# Fitting a helical minibinder to the loops of a Rieske domain

This site poses a problem of mixed chemistry: a binder must cover exposed hydrophobic side chains while satisfying the loop backbone and charged groups beside them. The target is a Rieske (2Fe-2S) domain-containing protein from Alphaproteobacteria, and the binder is a 70-residue minibinder. All structures and binding outcomes here are computed predictions, not measurements.

Target sequence: MGAPAPMNPARPAPGALLLPIADIGDPEARAVDFRSGDALFSLVIVRRGDLIVAYENDCPHARQPMERPDGRVVMLERKYLVCSAHGASFRLEDGVCVGGPARSGLAPFPVQTRNGVIYAA

Starting binder: ASREAARRWFERHRDGLLRSMREILREIRRLGENARLARARLRVLVNAFEENDEPLPEYLREEVERALAQ

Predicted starting complex, target first:
């Protein structure tokens, strides 16, 4: 049995507050960063109507963040997220790769909403 | 982000953006009639150059213009 990979101390635990819904536009996809000491954990949080989902902010092609310098991730046609540096594209609602050099999809980060706030699930 | 931070991001990624554009152009040629999404992705990368007032290198400009004119 191998040891589990070290946990990123900045990764939000289940139940942690991530973002008020009012702080993300509709539609919008944006990077949201969480820090603990020198550790950084970054999510892409997506809102389109009633759809609220999150993904680890780590494009599988080059293992780099997806957002533009203003913190937003490009959304095409209200359907796709697009990595700003490489153009890999992923389906909005489940992160499945639909174009570009990436071989795998985005890593889902489970969330739930309650009373206008998005939490880690 | 400040304009200075945006320019530093662009300069850091410029060569990668160009390589990715060349890959997307090859994809567009391969996909033919099915290249709509690939062209939209190309536009995203081209916008990074436009937002930073940086012309595309001459060796790519005509091919990119043709691809986006579809």
């Amino acid at each position: 049995m191998g040891a589990p990979a070290p946990m990123n101390p900045a990764r939000p635990a289940p139940g942690a507050l991530l973002l008020p819904i009012a702080d993300i536009g509709d539609p919008e996809a944006r990077a949201v960063d969480f820090r603990s000491g020198d550790a950084l954990f970054s999510l892409v949080i997506v809102r389109r109507g009633d759809l609220i989902v999150a993904y680890e902010n780590d494009c599988p092609h080059a293992r780099q963040p997806m957002e533009r310098p203003d913190g937003r991730v490009v959304m095409l046609e209200r359907k796709y997220l697009v990595c700003s540096a490489h153009g890999a594209s992923f389906r909005l609602e489940d992160g499945v790769c639909v174009g570009g050099p990436a071989r795998s999809g985005l890593a889902p980060f489970p969330v739930q909403t309650r009373n206008g706030v998005i939490y880690a699930a | 982000a400040s304009r200075e931070a945006a320019r530093r991001w662009f300069e850091r990624h410029r060569d990668g953006l160009l390589r990715s554009m060349r890959e997307i152009l090859r994809e567009i040629r391969r996909l033919g009639e099915n290249a709509r999404l690939a062209r939209a992705r190309l536009r995203v990368l081209v916008n990074a150059f436009e937002e930073n007032d940086e012309p595309l290198p001459e060796y790519l400009r005509e091919e990119v213009e043709r691809a986006l004119a579809q």

At the start, binder helix 1 lies along target Pro69 and the loop from Ser84 to His86. Helix 2 sets Leu37 against target Tyr80 and Val44 against target Val74, Leu76 and Val82, while its Arg36 and Glu51 form salt bridges with target Glu77 and Arg68, respectively. Each step mutates the best design so far.

## Step 1: F10Y

Incorporating F10Y is predicted to reduce affinity. Neither ring at this helix 1 position holds a steady target contact, although binder Ala40 now meets target Leu76. The contacts do not explain the loss, and Phe10 stays.

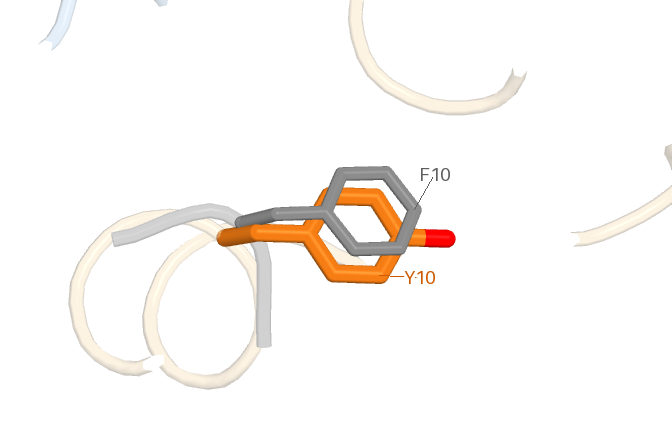
F10Y, with the old side chain gray and the new one orange; target residues, blue in close-ups, are too distant to appear here. Throughout, dashed lines are the polar contacts of just the one model drawn; the text counts only contacts that most of the models share.

## Step 2: A6V

With A6V in place, predicted binding stays about level. Both side chains rest against target Pro69 from helix 1, so the extra methyl groups apparently add little. The mutation is not kept.

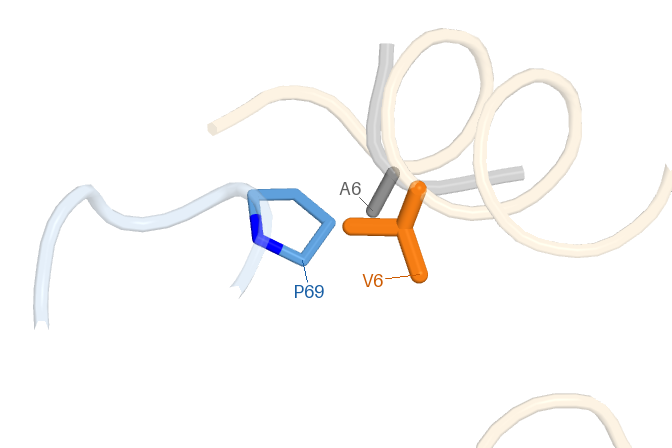
A6V beside target Pro69.

## Step 3: W9Y and E51Q

The computed result for W9Y with E51Q is tighter binding. On helix 1, Trp9 lies against target Pro69, Ser84 and Ala85. Tyr9 still covers the first two and adds hydrogen bonds to Ser84 and the Ala85 backbone. On helix 2, Gln51 gives up the salt bridge to target Arg68.

Target His86 also changes partners, gaining a hydrogen bond with binder His13 and contact with Leu17 while losing Ser20 and Leu45. Binder Ala40 settles against target Leu76. A phenol plausibly suits this partly polar loop, but neither mutation can be credited alone. Both are carried forward.

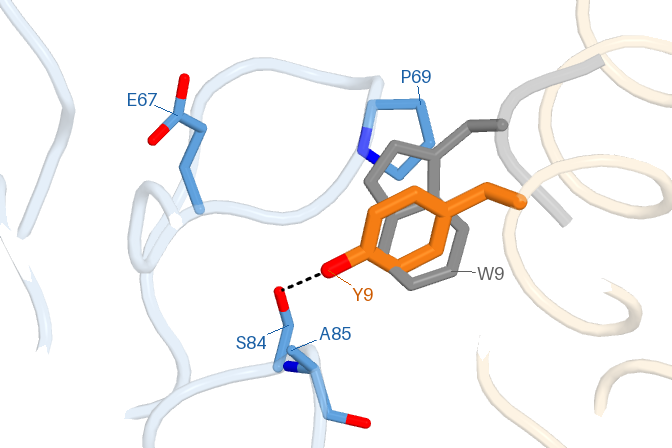
W9Y with target Glu67, Pro69, Ser84 and Ala85.

## Step 4: F10Y

Incorporating F10Y, now alongside Tyr9, is expected to reduce affinity sharply. Binder Phe10 has no lasting target contact, yet with tyrosine there the binder cannot be placed reliably. Perhaps the hydroxyl disturbs the binder's own packing, which would also fit step 1. Phe10 is retained.

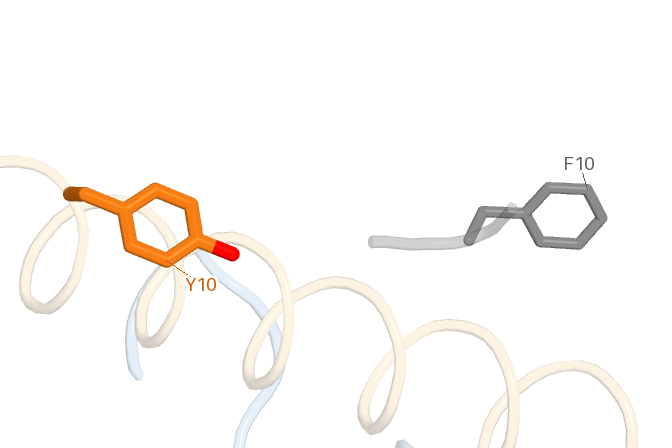
F10Y laid onto the earlier design's pose, with no target residue near enough to draw.

## Step 5: G16N

With G16N in place, modelled binding falls steeply. Gly16 on helix 1 only grazes target His86, and the asparagine variant has no dependable binding geometry. There may be little room for a side chain where the helix passes this loop, so glycine stays.

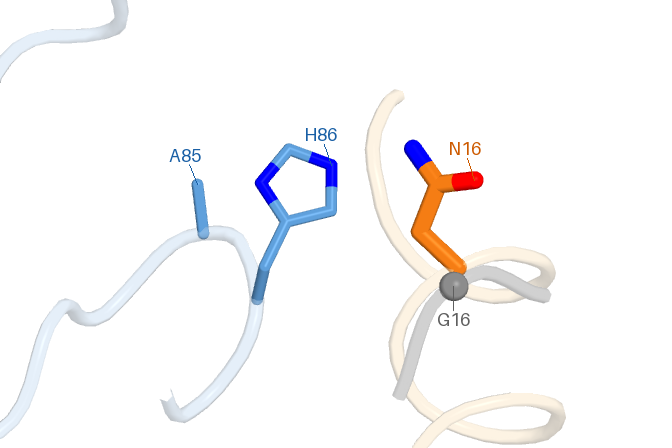
G16N near target Ala85 and His86.

## Step 6: Q51D

For Q51D, the computation gives much weaker binding. Binder Gln51 has no steady partner, whereas Asp51 forms a salt bridge with target Arg68 and touches Pro69. The pose shifts, however: binder Ala1 reaches target Asp33, Pro65 and Glu67, while Tyr9 loses its hold on target Pro69 and Ser84. The short carboxylate may make its ion pair at the expense of helix 1's fit. Gln51 remains.

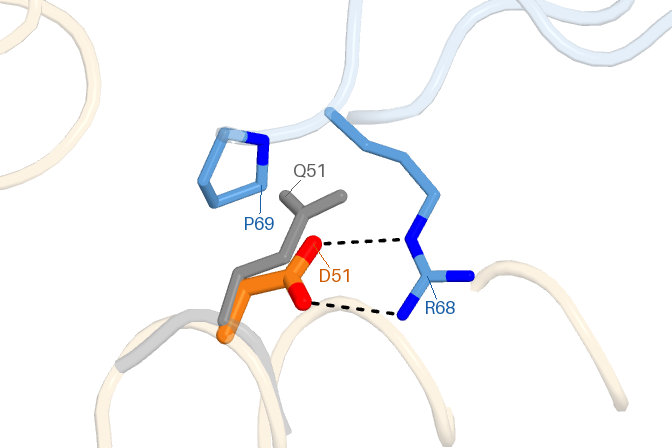
Q51D with target Arg68 and Pro69, the old binder laid onto the new pose.

## Step 7: A40Q

Incorporating A40Q is predicted to cut affinity heavily. Alanine and glutamine both contact target Leu76 from helix 2, so the contacts offer no clear cause. A longer side chain may crowd a spot where a methyl group fits. Ala40 is kept.

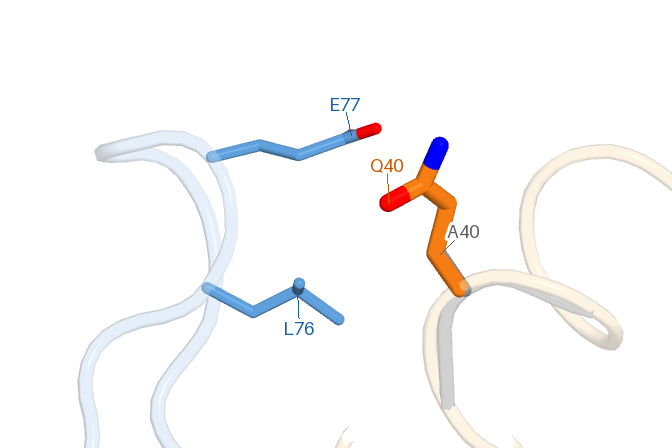
A40Q beside target Leu76 and Glu77.

## Step 8: H13N

With H13N in place, predicted binding rises. His13 on helix 1 touches target Gln64, Ala85 and His86 and hydrogen-bonds to His86. Asn13 drops the Gln64 contact and preserves the rest. The compact amide probably supplies that hydrogen bond with an easier fit than the ring does. This becomes the best design so far.

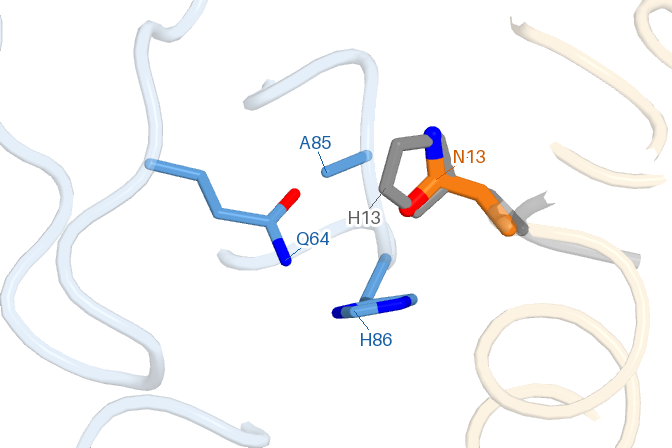
H13N with target Gln64, Ala85 and His86.

## Step 9: L17R

Computed binding is weaker for L17R. Leu17 on helix 1 leans on target Ala85 and His86. Arginine keeps the His86 contact and hydrogen-bonds to the backbone of target Ser84 and Ala85, while binder Val44 loses target Leu76. The new bonds may not repay the cost of stripping water from a charged group. Leu17 stays.

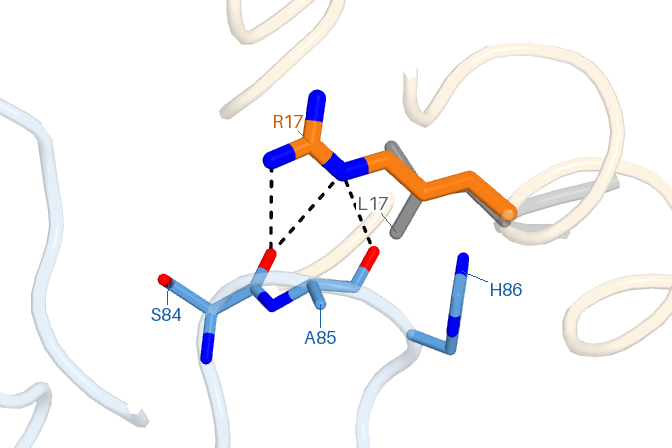
L17R with target Ser84, Ala85 and His86.

## Step 10: A40I and A48G

Incorporating A40I and A48G is expected to reduce affinity greatly. Beforehand, Ala40 touches target Leu76, and Ala48, also on helix 2, has no steady partner. Afterwards, no trustworthy complex emerges. Isoleucine could crowd the interface and glycine could loosen the helix, but their effects cannot be separated. Neither is kept.

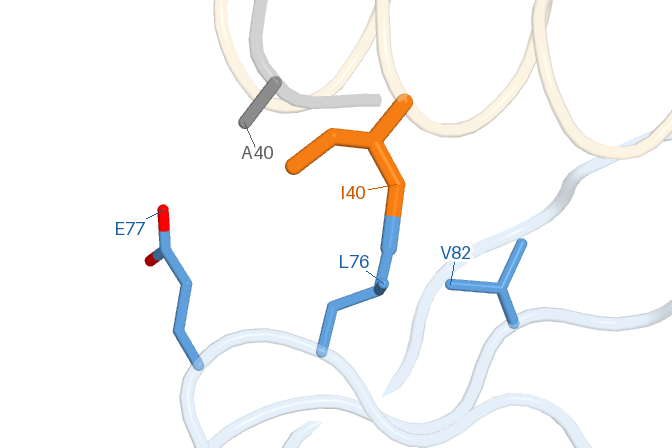
A40I near target Leu76, Glu77 and Val82.

## Step 11: A6E

With A6E in place, modelled binding strengthens. Glutamate preserves alanine's contact with target Pro69 and adds a salt bridge to Arg68, though it also approaches the like charge of Asp70. Binder Gln51 now hydrogen-bonds to target Arg68, and binder Ala1 meets target Pro69 and Asp70.

In exchange, binder Tyr9 loses its hydrogen bond to target Ser84, Leu17 leaves target Ala85, and Val44 leaves target Val82. Since valine made little difference at position 6, the charge pairing is the likely source of the gain. Glu6 is carried forward.

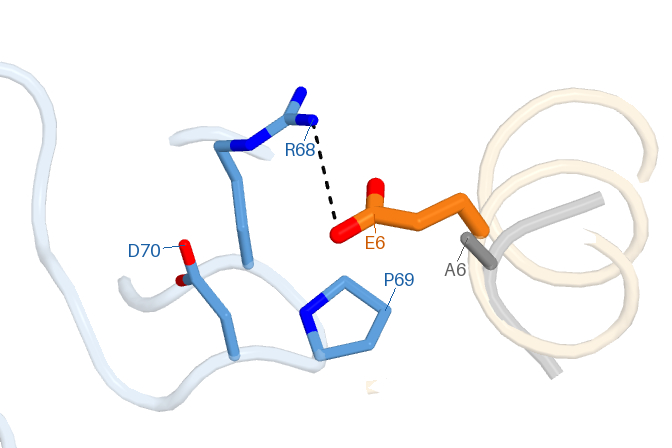
A6E with target Arg68, Pro69 and Asp70.

## Step 12: L17T

The computed outcome for L17T is far weaker binding. Leucine's contact with target His86 gives way to a hydrogen bond from threonine to the target's Ala85 backbone. A short, beta-branched side chain probably covers the histidine poorly, and it is also less at home in a helix. Leucine is retained.

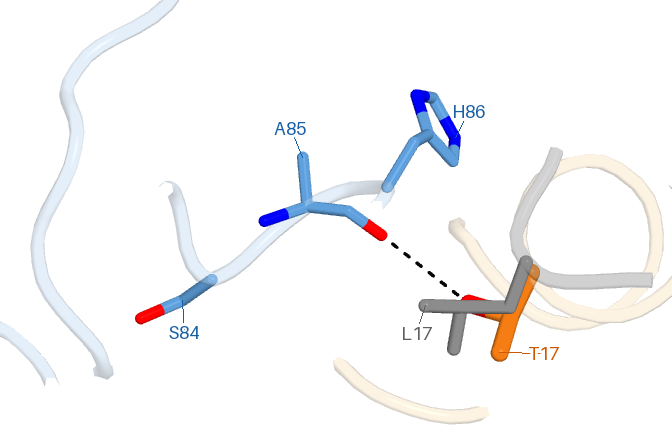
L17T beside target Ser84, Ala85 and His86.

## Step 13: A1Q and E6R

Incorporating A1Q and E6R is predicted to lower affinity. At the binder's N terminus, Gln1 only brushes target Pro69 and Asp70, where alanine sits snugly. Arg6 still touches Pro69, but target Arg68 loses both its salt bridge and its hydrogen bond with binder Gln51.

Binder Tyr9 regains its bond to target Ser84, and Val44 meets target Val74, apparently without making up the difference. The charge reversal is a plausible cause, though it is not tested alone. Both mutations are dropped.

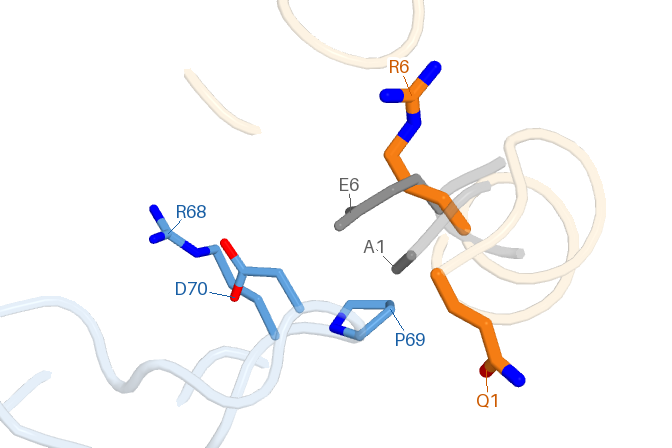
A1Q and E6R with target Arg68, Pro69 and Asp70.

## Step 14: L17Q

With L17Q in place, predicted binding falls. Glutamine hydrogen-bonds to the backbone of target Ser84 and Ala85 but gives up leucine's contact with His86, and binder Asn13 no longer nestles against that histidine. Again, polar bonds seem a poor trade for leucine's fit, and Leu17 remains.

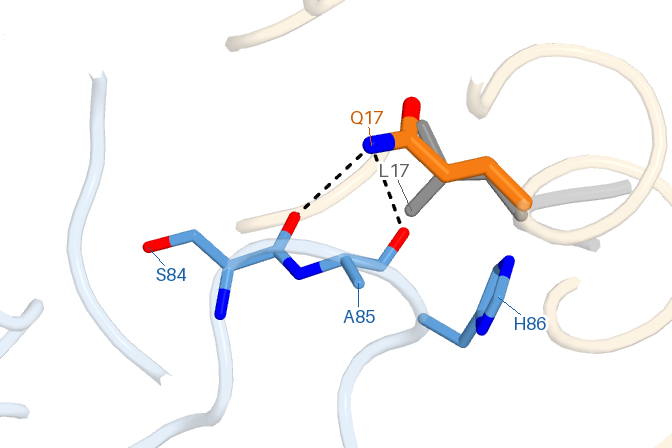
L17Q with target Ser84, Ala85 and His86.

## Step 15: G16S

For G16S, the calculation points to weaker binding. Where glycine hardly reaches target His86, serine presses against it and hydrogen-bonds to the Ala85 backbone. Binder Asn13 meanwhile loses both its packing and its hydrogen bond with His86. Even a small side chain appears to displace a useful neighbour, consistent with the crowding suggested for asparagine. Gly16 stays.

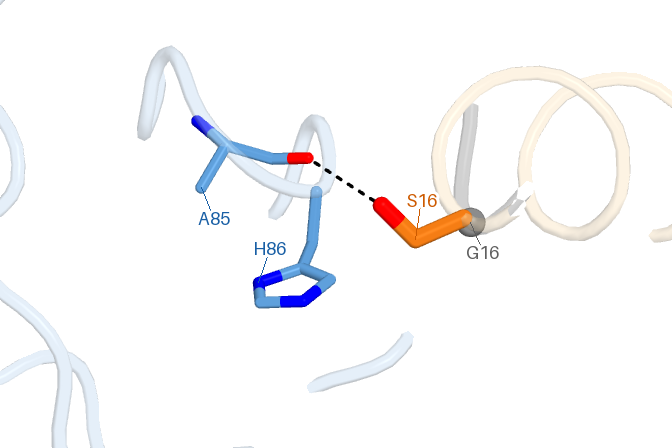
G16S beside target Ala85 and His86.

## Step 16: L17M

Incorporating L17M is expected to weaken affinity severely. Methionine contacts target Ala85 instead of His86, and binder Asn13 loses its packing and hydrogen bond with His86. Elsewhere, binder Leu45 reaches that histidine, Val44 gains target Val74, and Glu6 is no longer close to target Asp70. Hydrophobicity alone seems insufficient at position 17, where leucine's shape may help keep Asn13 engaged. The mutation is discarded.

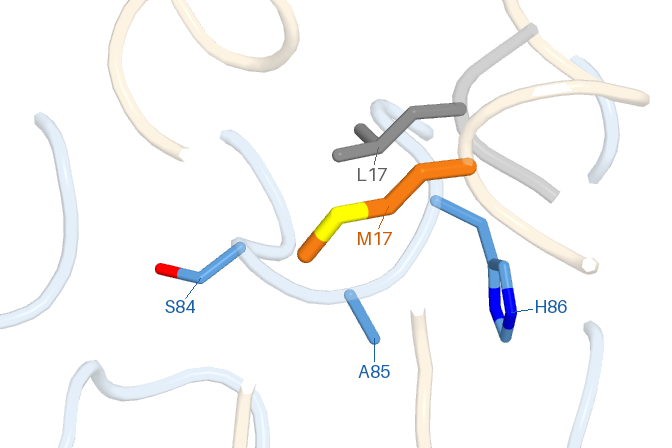
L17M with target Ser84, Ala85 and His86.

## Step 17: A40F

With A40F in place, computed binding drops sharply. The ring keeps alanine's contact with target Leu76 and extends to Glu77, while binder Val44 gains target Val74. These added contacts do not explain the loss, but the glutamine result also suggests that bulk here keeps helix 2 from seating well. Ala40 remains.

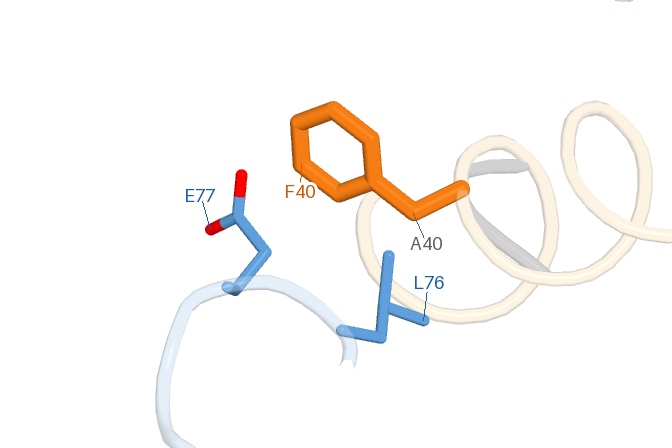
A40F beside target Leu76 and Glu77.

## Step 18: E6D and L17F

The prediction for E6D with L17F is much weaker binding. In the best design so far, Glu6 pairs with target Arg68 and Leu17 covers target His86; the variant's placement is too uncertain to assign contacts. Aspartate shortens the acid's reach and phenylalanine adds bulk, and either or both could be responsible. Neither is carried forward.

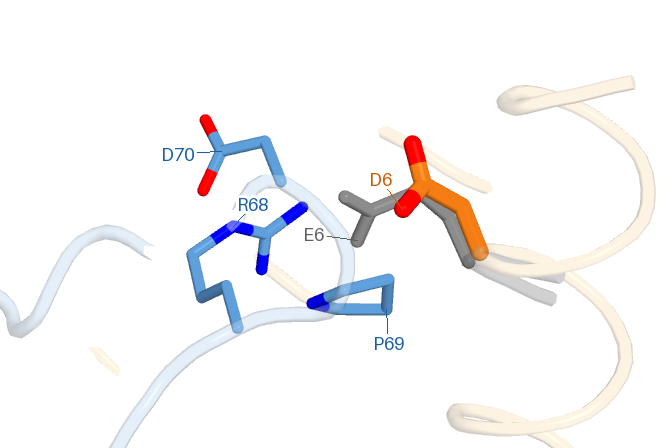
E6D near target Arg68, Pro69 and Asp70.

## The final design

The best design overall comes from step 11 and carries A6E, W9Y, H13N and E51Q. It is predicted to bind far better than the starting design, with a confidently modelled interface.

Final binder: ASREAERRYFERNRDGLLRSMREILREIRRLGENARLARARLRVLVNAFEQNDEPLPEYLREEVERALAQ

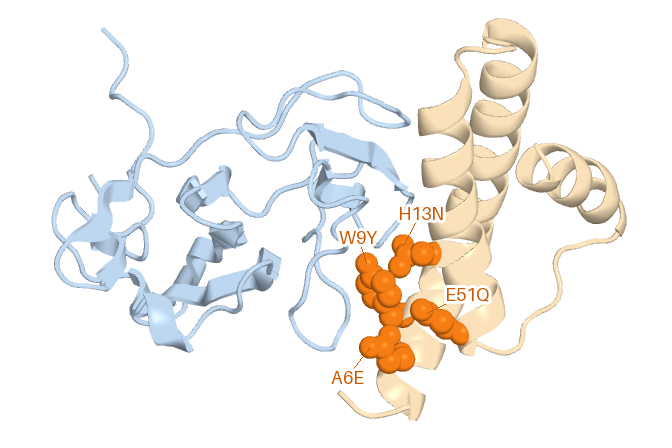
The final complex, with the target pale blue, the binder pale orange and side chains that differ from the start as orange spheres.

## What this target wants from a binder

Along helix 1, the predictions favor a close fit to the target loop from Ser84 to His86: a compact hydrogen-bonding amide at binder position 13, glycine at 16 and leucine at 17. Tyrosine at 9 spans target Pro69 and this loop, though its benefit is seen only together with E51Q. Near target Arg68, they favor glutamate at binder position 6, accompanied by neutral Gln51.

On helix 2, they favor a small alanine at 40 against target Leu76. Binder Leu37 and Val44 provide hydrophobic cover for target Tyr80, Val98 and Leu76. Binder Arg36 pairs with target Glu77, and Arg41 hydrogen-bonds to target Ser89 and the backbone of Gly87 and Gly100. These four binder positions are never mutated, so their preferences are untested.

The predictions argue against bulk at binder positions 16 and 40, aspartate at 51, tyrosine at 10 and every replacement tried for Leu17. At positions 16 and 17, they consistently favor the existing fit around target His86 over extra hydrogen bonds to the loop backbone.